A nanobody against a DUF4376 domain protein

The surface this nanobody covers is built from helices, the edge of a strand and nearby loops, and it mixes hydrophobic side chains with polar ones. It belongs to a DUF4376 domain-containing protein from Parabacteroides.

Target sequence: MELTLKDRVLILNNVLPMYDSRKNIGLKISVTDKIKLSDTEQKDIVTTPVGNGEFEVSFKTVDAMTGIKSFDFTDDELMYLKQRVDFIDRNGMFSAETIESYTKILDEPFVSADKQAEWNKAQGMDTEQ

Starting nanobody: QVQLQESGGGLVQAGGSLRLSCAASGRTDNVSTMGWFRQAPGKEREFVATIWLNLPITYYTDSVKGRFTISRDNAKNTVYLQMNSLKPDDTAVYYCAALSGASLSLRSSKSYNYWGQGTQVTVSS

Predicted starting complex, target first:
């Protein structure tokens, strides 16, 4: 799965929950260890003033926004990520800033055909008719 | 819903220290970010500090950098603001804020959908 720095930050802070079941926290830890930011990568996260003493989080370089690293998730990790993004969607928490990153997670194929069929069925994409 | 409860405010002499706490309760599983804002009399509410809970990256307004530290309790949904070297200009009502969901605009008050009632901090000269 190819992820930008922005994608990884959104997964780490917004997709992965602070609390979950013991099994799911194990999956969170495994995903976190794969995609956690290095000290150098953290320097690319910067605050930008927007007036009235307010500012936004931004990424320092175009490479931080568009730079891609490849990560291999197990099907169990990917299922967890998809379920978390689906929860965010069902609660109306997509935004223009996050929709590209979240859709990338939803669209990533499983390695196992059985797992892909399980996900498709849960989403009502069963082609059996 | 998320409920936020601030504590730790009070009266302190200039140069002194206070530690504010904010406990989050209720449906906290989707709280990604917590922060502190403050409002002095006759002024607009302004950003002080924010923390990303799962990626503990912190941001501060320039006037508090090096004096204030935001942190969290890993075992609880509690965020702290350690305020050192306090100045009379830090006098304000301090509000805890939480974001349930996702945003990259973490220092805008408009990004936060839950707020506490506030705690008064008064710094005398």
């Amino acid at each position: 799965m190819e992820l930008t720095l922005k994608d990884r930050v959104l997964i780490l802070n917004n997709v992965l929950p602070m609390y979950d079941s013991r099994k799911n926290i194990g999956l969170k830890i495994s995903v976190t260890d794969k995609i956690k930011l290095s000290d150098t990568e953290q320097k690319d996260i910067v605050t930008t003033p927007v007036g009235n003493g307010e500012f936004e989080v931004s990424f320092k370089t175009v490479d931080a926004m568009t730079g891609i690293k490849s990560f291999d998730f197990t099907d169990d990790e990917l299922m967890y990520l998809k379920q978390r993004v689906d929860f965010i969607d069902r609660n109306g928490m997509f935004s223009a800033e996050t929709i590209e990153s979240y859709t990338k997670i939803l669209d990533e194929p499983f390695v196992s055909a059985d797992k892909q069929a399980e996900w498709n069925k849960a989403q009502g994409m069963d082609t059996e008719q | 819903q998320v409920q936020l409860q601030e504590s730790g405010g009070g009266l302190v002499q200039a140069g002194g220290s206070l530690r504010l706490s904010c406990a989050a309760s209720g449906r906290t599983d989707n709280v990604s970010t917590m922060g502190w804002f403050r409002q002095a009399p006759g002024k607009e509410r302004e950003f002080v500090a924010t923390i990303w809970l799962n990626l503990p990256i912190t941001y501060y307004t320039d006037s508090v950098k090096g004096r204030f530290t935001i942190s969290r309790d890993n075992a609880k949904n509690t965020v702290y603001l350690q305020m050192n070297s306090l100045k009379p200009d830090d006098t304000a009502v301090y509000y805890c804020a939480a974001l349930s969901g996702a945003s990259l605009s973490l220092r805008s008050s408009k990004s936060y959908n839950y707020w506490g009632q506030g705690t008064q901090v008064t710094v005398s000269s």

All structures here are computed, and each outcome is deduced from how a model rates the predicted interface, with nothing measured. Numbering is sequential along each chain and follows no antibody scheme. Every step mutates the binder and is compared with the running best, initially the starting nanobody.

Problem: Thr33 in the binder's CDR1 only grazes the target's Asn13. What does T33I do?

Solution: It is predicted to be very damaging, and the model can no longer place the binder reliably. So faint a contact does not explain this; the larger side chain may disturb the binder's own loops.

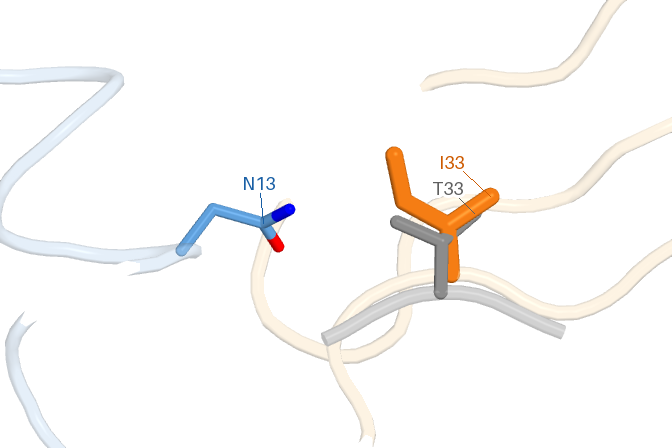
T33I beside the target's Asn13, with the old side chain in gray, the new one in orange and target residues in blue. Here and below, any dashes link polar atoms that lie close in one sampled model; some don't hold up in repeat predictions, and the text doesn't count them.

Problem: Leu104 in CDR3 rests against the target's Lys6, Leu10 and Glu97, while its backbone hydrogen-bonds to Val57 and Glu97. How does L104G fare?

Solution: Predicted binding is much weaker, with no dependable pose. Glycine removes the packing side chain and probably loosens the backbone too.

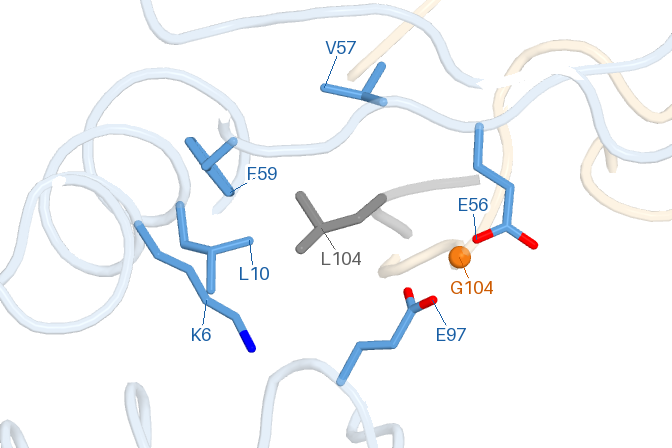
L104G laid onto the earlier pose, near the target's Lys6, Leu10, Val57 and Glu97.

Problem: Ser32 in CDR1 lies against the target's Asn13, and Asn54 in CDR2 hydrogen-bonds to its Lys28 and the backbone of its Leu16. What follows from S32Q/N54A?

Solution: The calculation strongly disfavors the pair and leaves the pose uncertain. Glutamine may crowd the interface and alanine cannot form side-chain hydrogen bonds, but their effects cannot be separated.

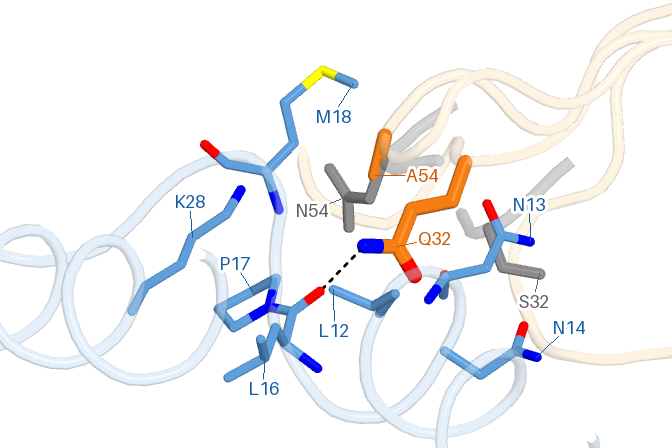
S32Q/N54A with the target's Asn13, Leu16 and Lys28.

Problem: Asn30 in CDR1 brushes the target's Arg84, Phe87 and Met93. What is the effect of N30F?

Solution: Predicted affinity increases greatly, and this becomes the running best. The ring nestles against the target's Phe87, Ile88, Asn91 and Met93, a largely hydrophobic patch that probably suits it better than a polar amide. The binder's Gly101 gains a backbone hydrogen bond to the target's Asn14, while its Asn54 and Asn77 lose their bonds to Lys28 and Tyr19.

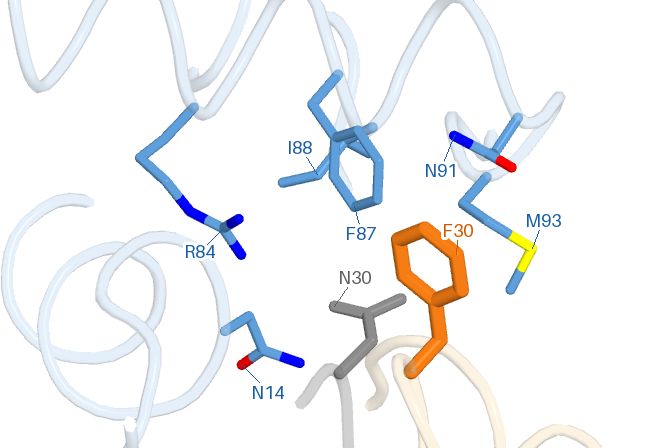
N30F among the target's Phe87, Ile88, Asn91 and Met93.

Problem: Ser103 in CDR3 has only a glancing contact with the target's Glu97. What happens with S103F?

Solution: Predicted binding is weaker. The ring lies against Glu97, but the binder's Leu104 loses its backbone hydrogen bond to that residue. Hydrophobic contact with a glutamate seems a poor exchange for the bond.

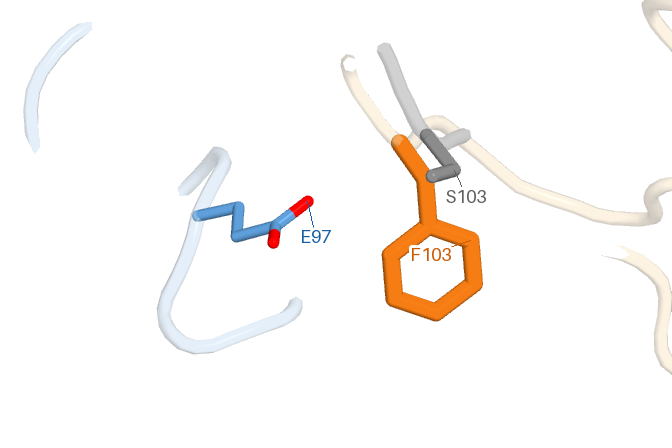
S103F next to the target's Glu97.

Problem: In CDR2, Leu53 skims the target's Asn13, while Asn54 now lies against that residue and hydrogen-bonds to it and to the Leu16 backbone. How does L53V/N54D compare?

Solution: It is predicted to be severely damaging, and no trustworthy pose emerges. Aspartate cannot donate hydrogen bonds to backbone carbonyls as asparagine can, though valine may share the blame.

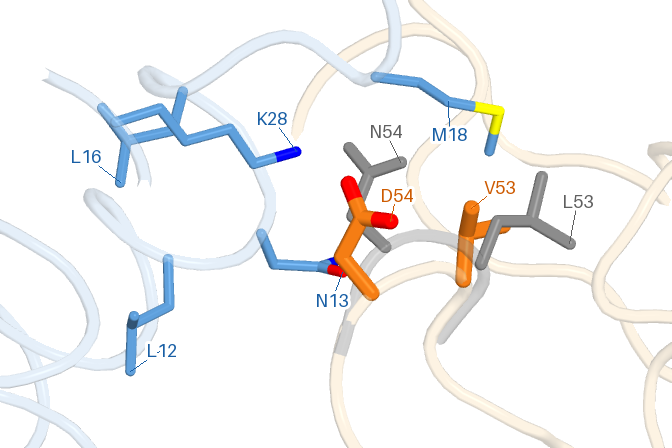
L53V/N54D with the target's Asn13, Leu16 and Lys28.

Problem: The binder's Phe30 sits against the target's Phe87, Ile88, Asn91 and Met93. What does F30P bring?

Solution: Predicted affinity decreases sharply, and the binder's position becomes uncertain. Proline is nonpolar, but is probably too short to cover the patch and may also bend the loop.

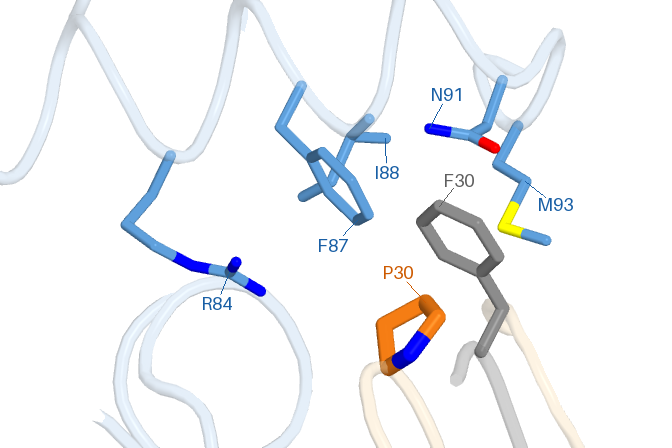
F30P facing the target's Phe87, Ile88, Asn91 and Met93.

Problem: The binder's Leu53 hardly reaches the target's Asn13. How is L53I received?

Solution: The calculation disfavors it. Isoleucine grazes the target's Asn13 and Met18. The binder's Asn54 gains hydrogen bonds to the target's Lys28 and Leu12 backbone, and its Lys110 meets Glu54. These added contacts do not account for the decline.

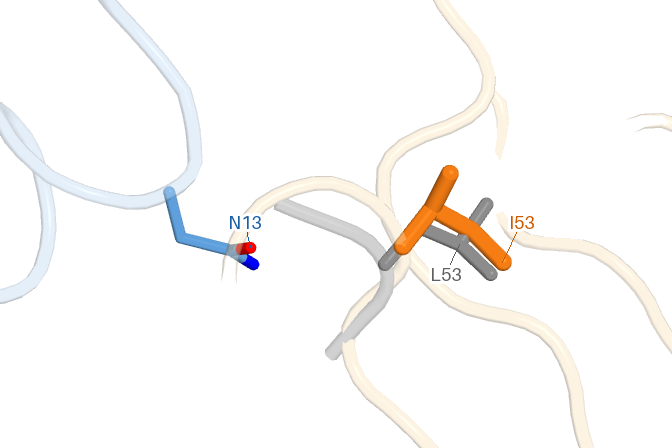
L53I near the target's Asn13.

Problem: The binder's Thr33 lightly touches the target's Asn13, and the backbone of Gly101 in CDR3 hydrogen-bonds to the target's Asn14. What comes of T33V/G101Y?

Solution: Predicted binding is far weaker, without a reliable pose. Tyrosine may not fit where glycine approaches so closely. However, valine removes the same hydroxyl as T33I did, so either mutation could be responsible.

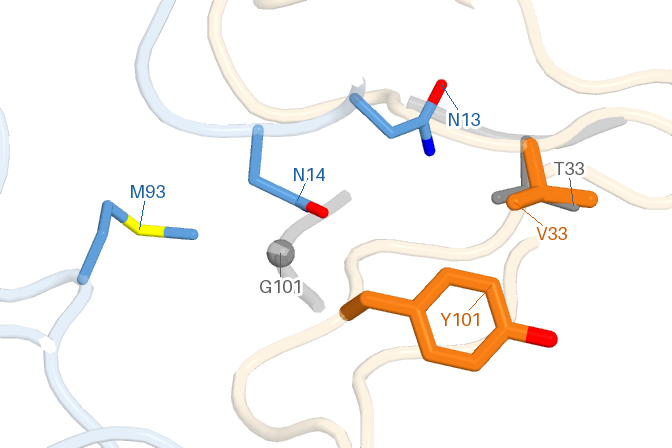
T33V/G101Y laid onto the earlier pose, with the target's Asn13, Asn14 and Met93.

Problem: The binder's Ser32 now hydrogen-bonds to the target's Asn14 and, through its backbone, to Asn13. Leu55 in CDR2 leans on the target's Leu12 and Asn13. What does S32T/L55I do?

Solution: The pair is predicted to be damaging. Threonine touches Asn14 without serine's hydrogen bonds, and isoleucine keeps only Leu12. The binder's Asn54 gains bonds to the target's Lys28 and Leu12 backbone, but these apparently fail to offset the looser hold around Asn13.

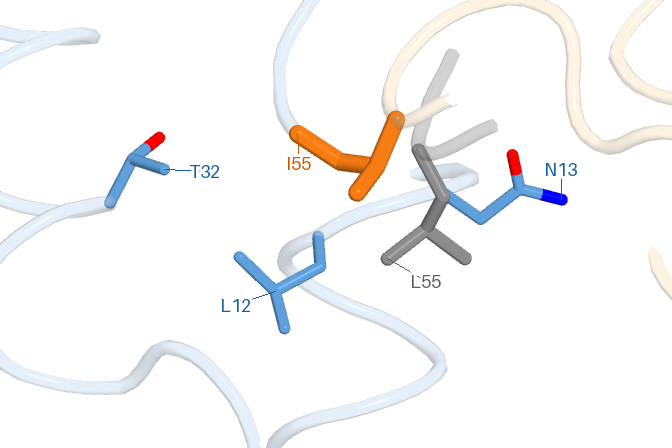
L55I with the target's Leu12, Asn13 and Thr32.

Problem: The binder's Leu104 now contacts the target's Lys6 and Phe59, with backbone bonds to Val57 and Glu97. Ser108 in CDR3 brushes the target's Glu54 and Phe55. How does L104G/S108Q fare?

Solution: The calculation heavily disfavors it. Glycine retains only the bond to Glu97, and glutamine merely grazes the target's Val50, Glu54 and Phe55. Since L104G alone was very damaging earlier, it is the likelier cause.

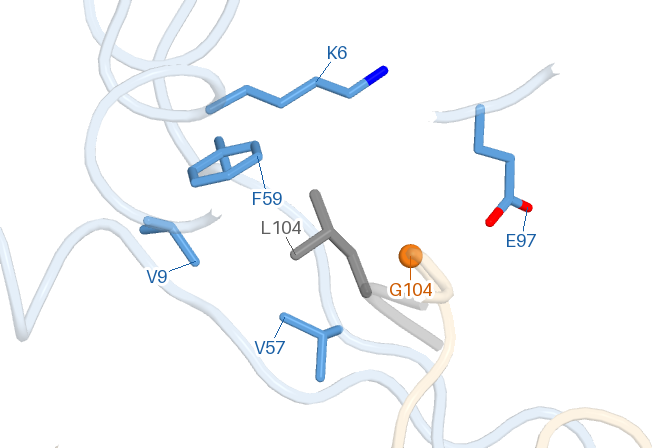
L104G near the target's Lys6, Val57, Phe59 and Glu97.

Problem: With the binder's Leu104 making those same contacts, what is the result of L104K?

Solution: Predicted affinity decreases steeply. Lysine lies against the target's Glu97, but the backbone hydrogen bonds and the packing with Lys6 and Phe59 are gone. The site appears to need a hydrophobic side chain, despite the nearby negative charge.

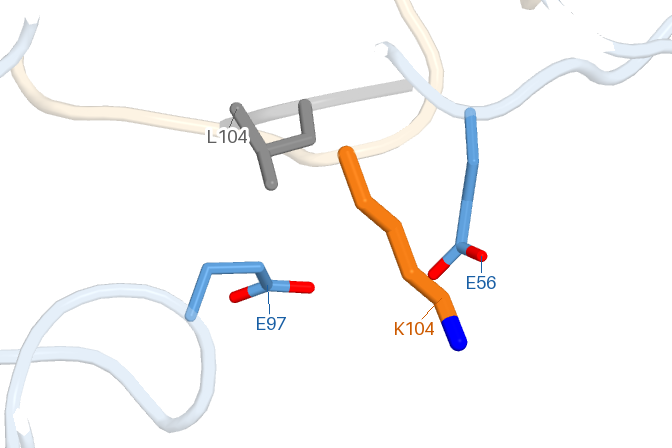
L104K with the target's Glu56 and Glu97, the old binder laid onto the new pose.

Problem: Arg107 in CDR3 lies across the target's Thr47 and Phe55. What happens with R107G?

Solution: The mutation is predicted to be advantageous and joins N30F in the running best. Glycine only skims the target's Glu54 and Phe55, but the binder's Trp52 now reaches the target's Val57, and its Tyr59 meets Phe55 and Val57. Removing the long side chain may let these aromatic residues settle against the strand.

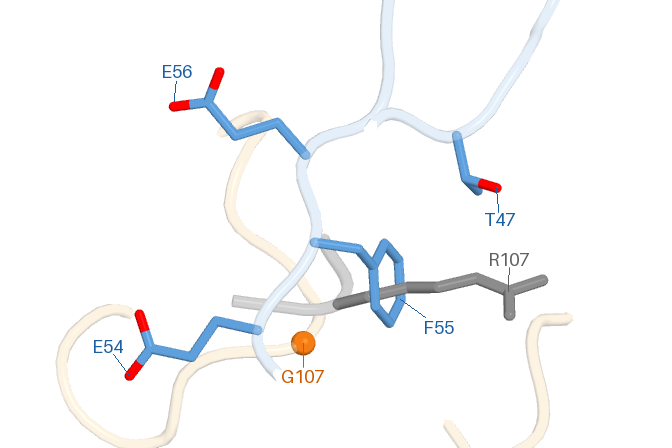
R107G beside the target's Thr47, Glu54 and Phe55.

Problem: Trp52 in CDR2 contacts the target's Val9, Asn13, Ile45 and Val57. How does W52M compare?

Solution: It is predicted to be tolerated, with no clear gain, so tryptophan stays. Methionine keeps Val9 and Asn13, suggesting that the contacts with Ile45 and Val57 are dispensable at this position.

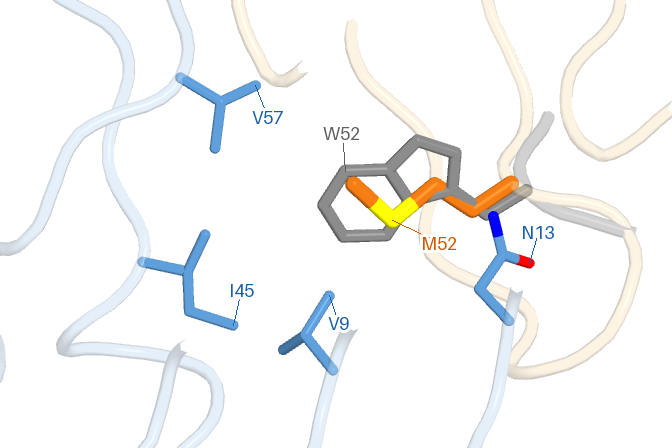
W52M among the target's Val9, Asn13, Ile45 and Val57.

Problem: Ser100 in CDR3 just reaches the target's Met93. What is the effect of S100G?

Solution: Predicted binding is essentially unchanged, and serine is retained. Glycine touches Met93 just as lightly, so this side chain probably contributes little. Elsewhere, the binder's Ser32 settles against the target's Asn13, and its Lys76 meets Met18 as its Asn74 leaves Met18 and Tyr19.

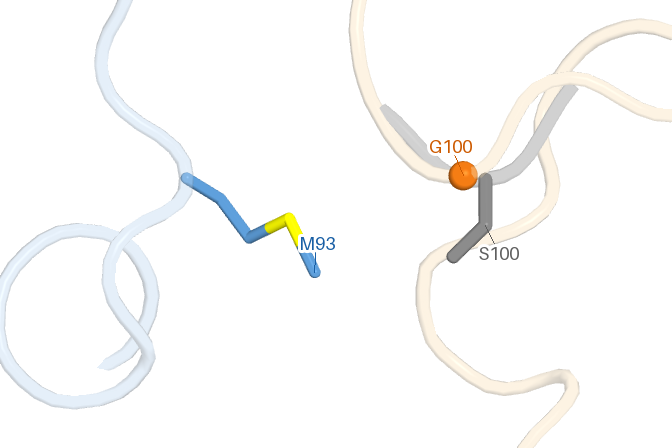
S100G near the target's Met93.

Problem: The binder's Leu104 rests on the target's Lys6, Val57 and Phe59, with backbone bonds to Val57 and Glu97. Its neighbor Ser105 hydrogen-bonds to the target's Glu56. What does L104M/S105M do?

Solution: The calculation favors the pair, which enters the running best. Met104 preserves leucine's contacts and adds packing with the target's Leu10 and Glu97. Met105 trades the hydrogen bond for packing with Val50 and Glu56, while the binder's Asn74 leaves the target's Met18 and Tyr19. Flexible hydrophobic chains may fill this surface more fully, though neither mutation can be credited alone.

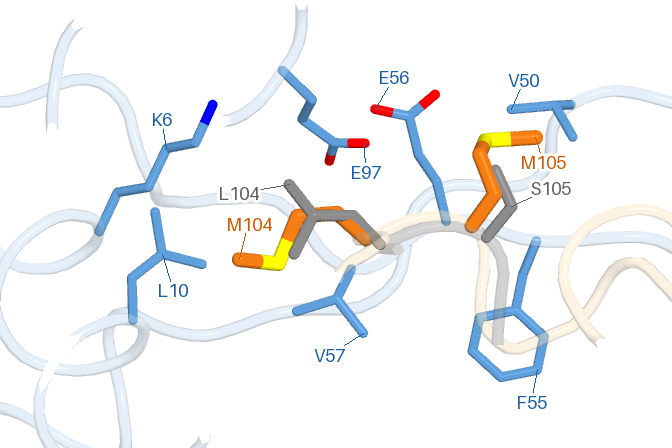
L104M/S105M with the target's Lys6, Leu10, Val50, Glu56, Val57 and Glu97.

Problem: The binder's Ser103 still only brushes the target's Glu97. What follows from S103H?

Solution: It is predicted to be tolerated but brings no advantage, so serine remains. Histidine also just brushes Glu97. Unlike phenylalanine, it spares the neighboring backbone hydrogen bond, which may explain the difference.

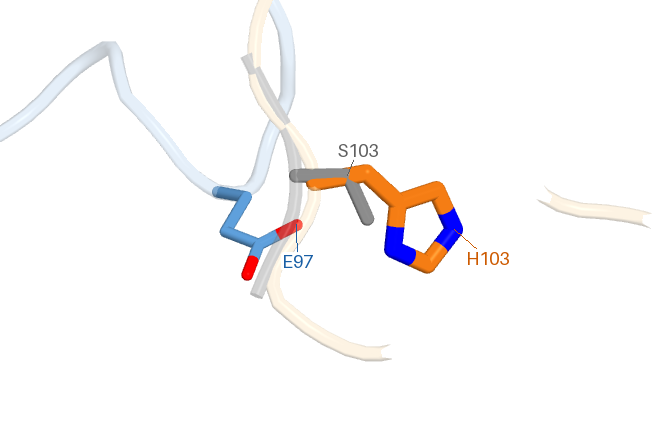
S103H next to the target's Glu97.

Problem: The binder's Leu55 sits against the target's Leu12 and Asn13. How does L55A fare?

Solution: Predicted binding is much weaker. Alanine only grazes Asn13, and the binder's Met104 loses contact with the target's Phe59. Leucine's reach probably helps seat the binder on this helix.

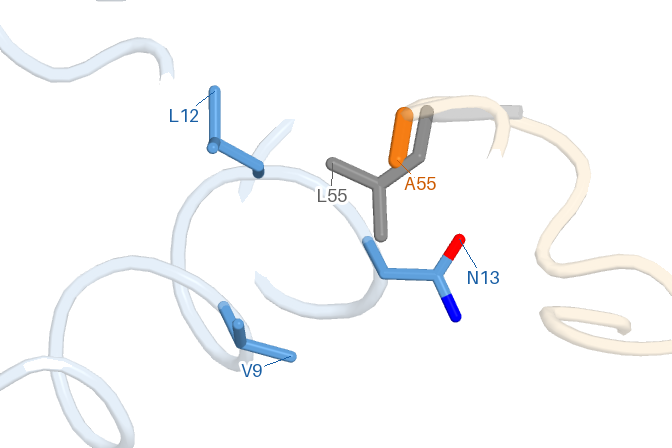
L55A with the target's Val9, Leu12 and Asn13.

The best design overall carries N30F/L104M/S105M/R107G. Its interface is modelled with confidence, and its predicted binding is much stronger than that of the starting nanobody.

Final sequence: QVQLQESGGGLVQAGGSLRLSCAASGRTDFVSTMGWFRQAPGKEREFVATIWLNLPITYYTDSVKGRFTISRDNAKNTVYLQMNSLKPDDTAVYYCAALSGASMMLGSSKSYNYWGQGTQVTVSS

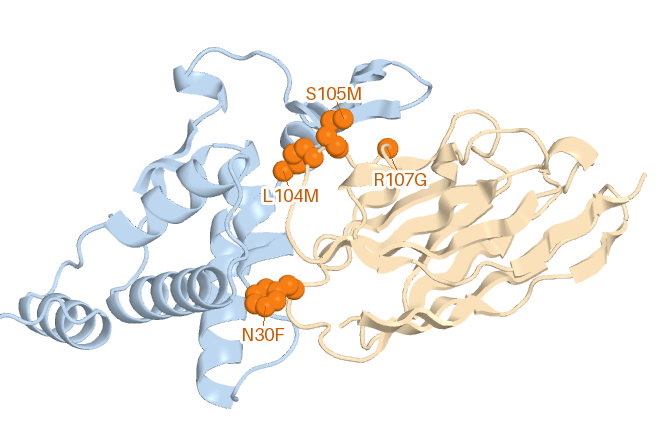
The final complex, with the target in pale blue, the binder in pale orange and side chains that differ from the start as orange spheres.

Against this target, the predictions favor an aromatic side chain at binder position 30, covering the target's Phe87, Ile88 and Met93. They favor leucine or methionine at 104, near the target's Lys6 and Phe59, with backbone hydrogen bonds to Val57 and Glu97 intact. Leucine at 55 suits the target's Leu12 and Asn13. Position 52 accepts tryptophan or methionine, glycine is preferred to arginine at 107, and methionine at 105 is favored in combination with Met104.

Around the target's Asn13 and Asn14, the predictions support keeping the binder's hydrogen-bonding Ser32, Asn54 and Gly101, although these were changed only in pairs. They argue against proline at 30, isoleucine at 33 or 53, alanine at 55, phenylalanine at 103, and glycine or lysine at 104.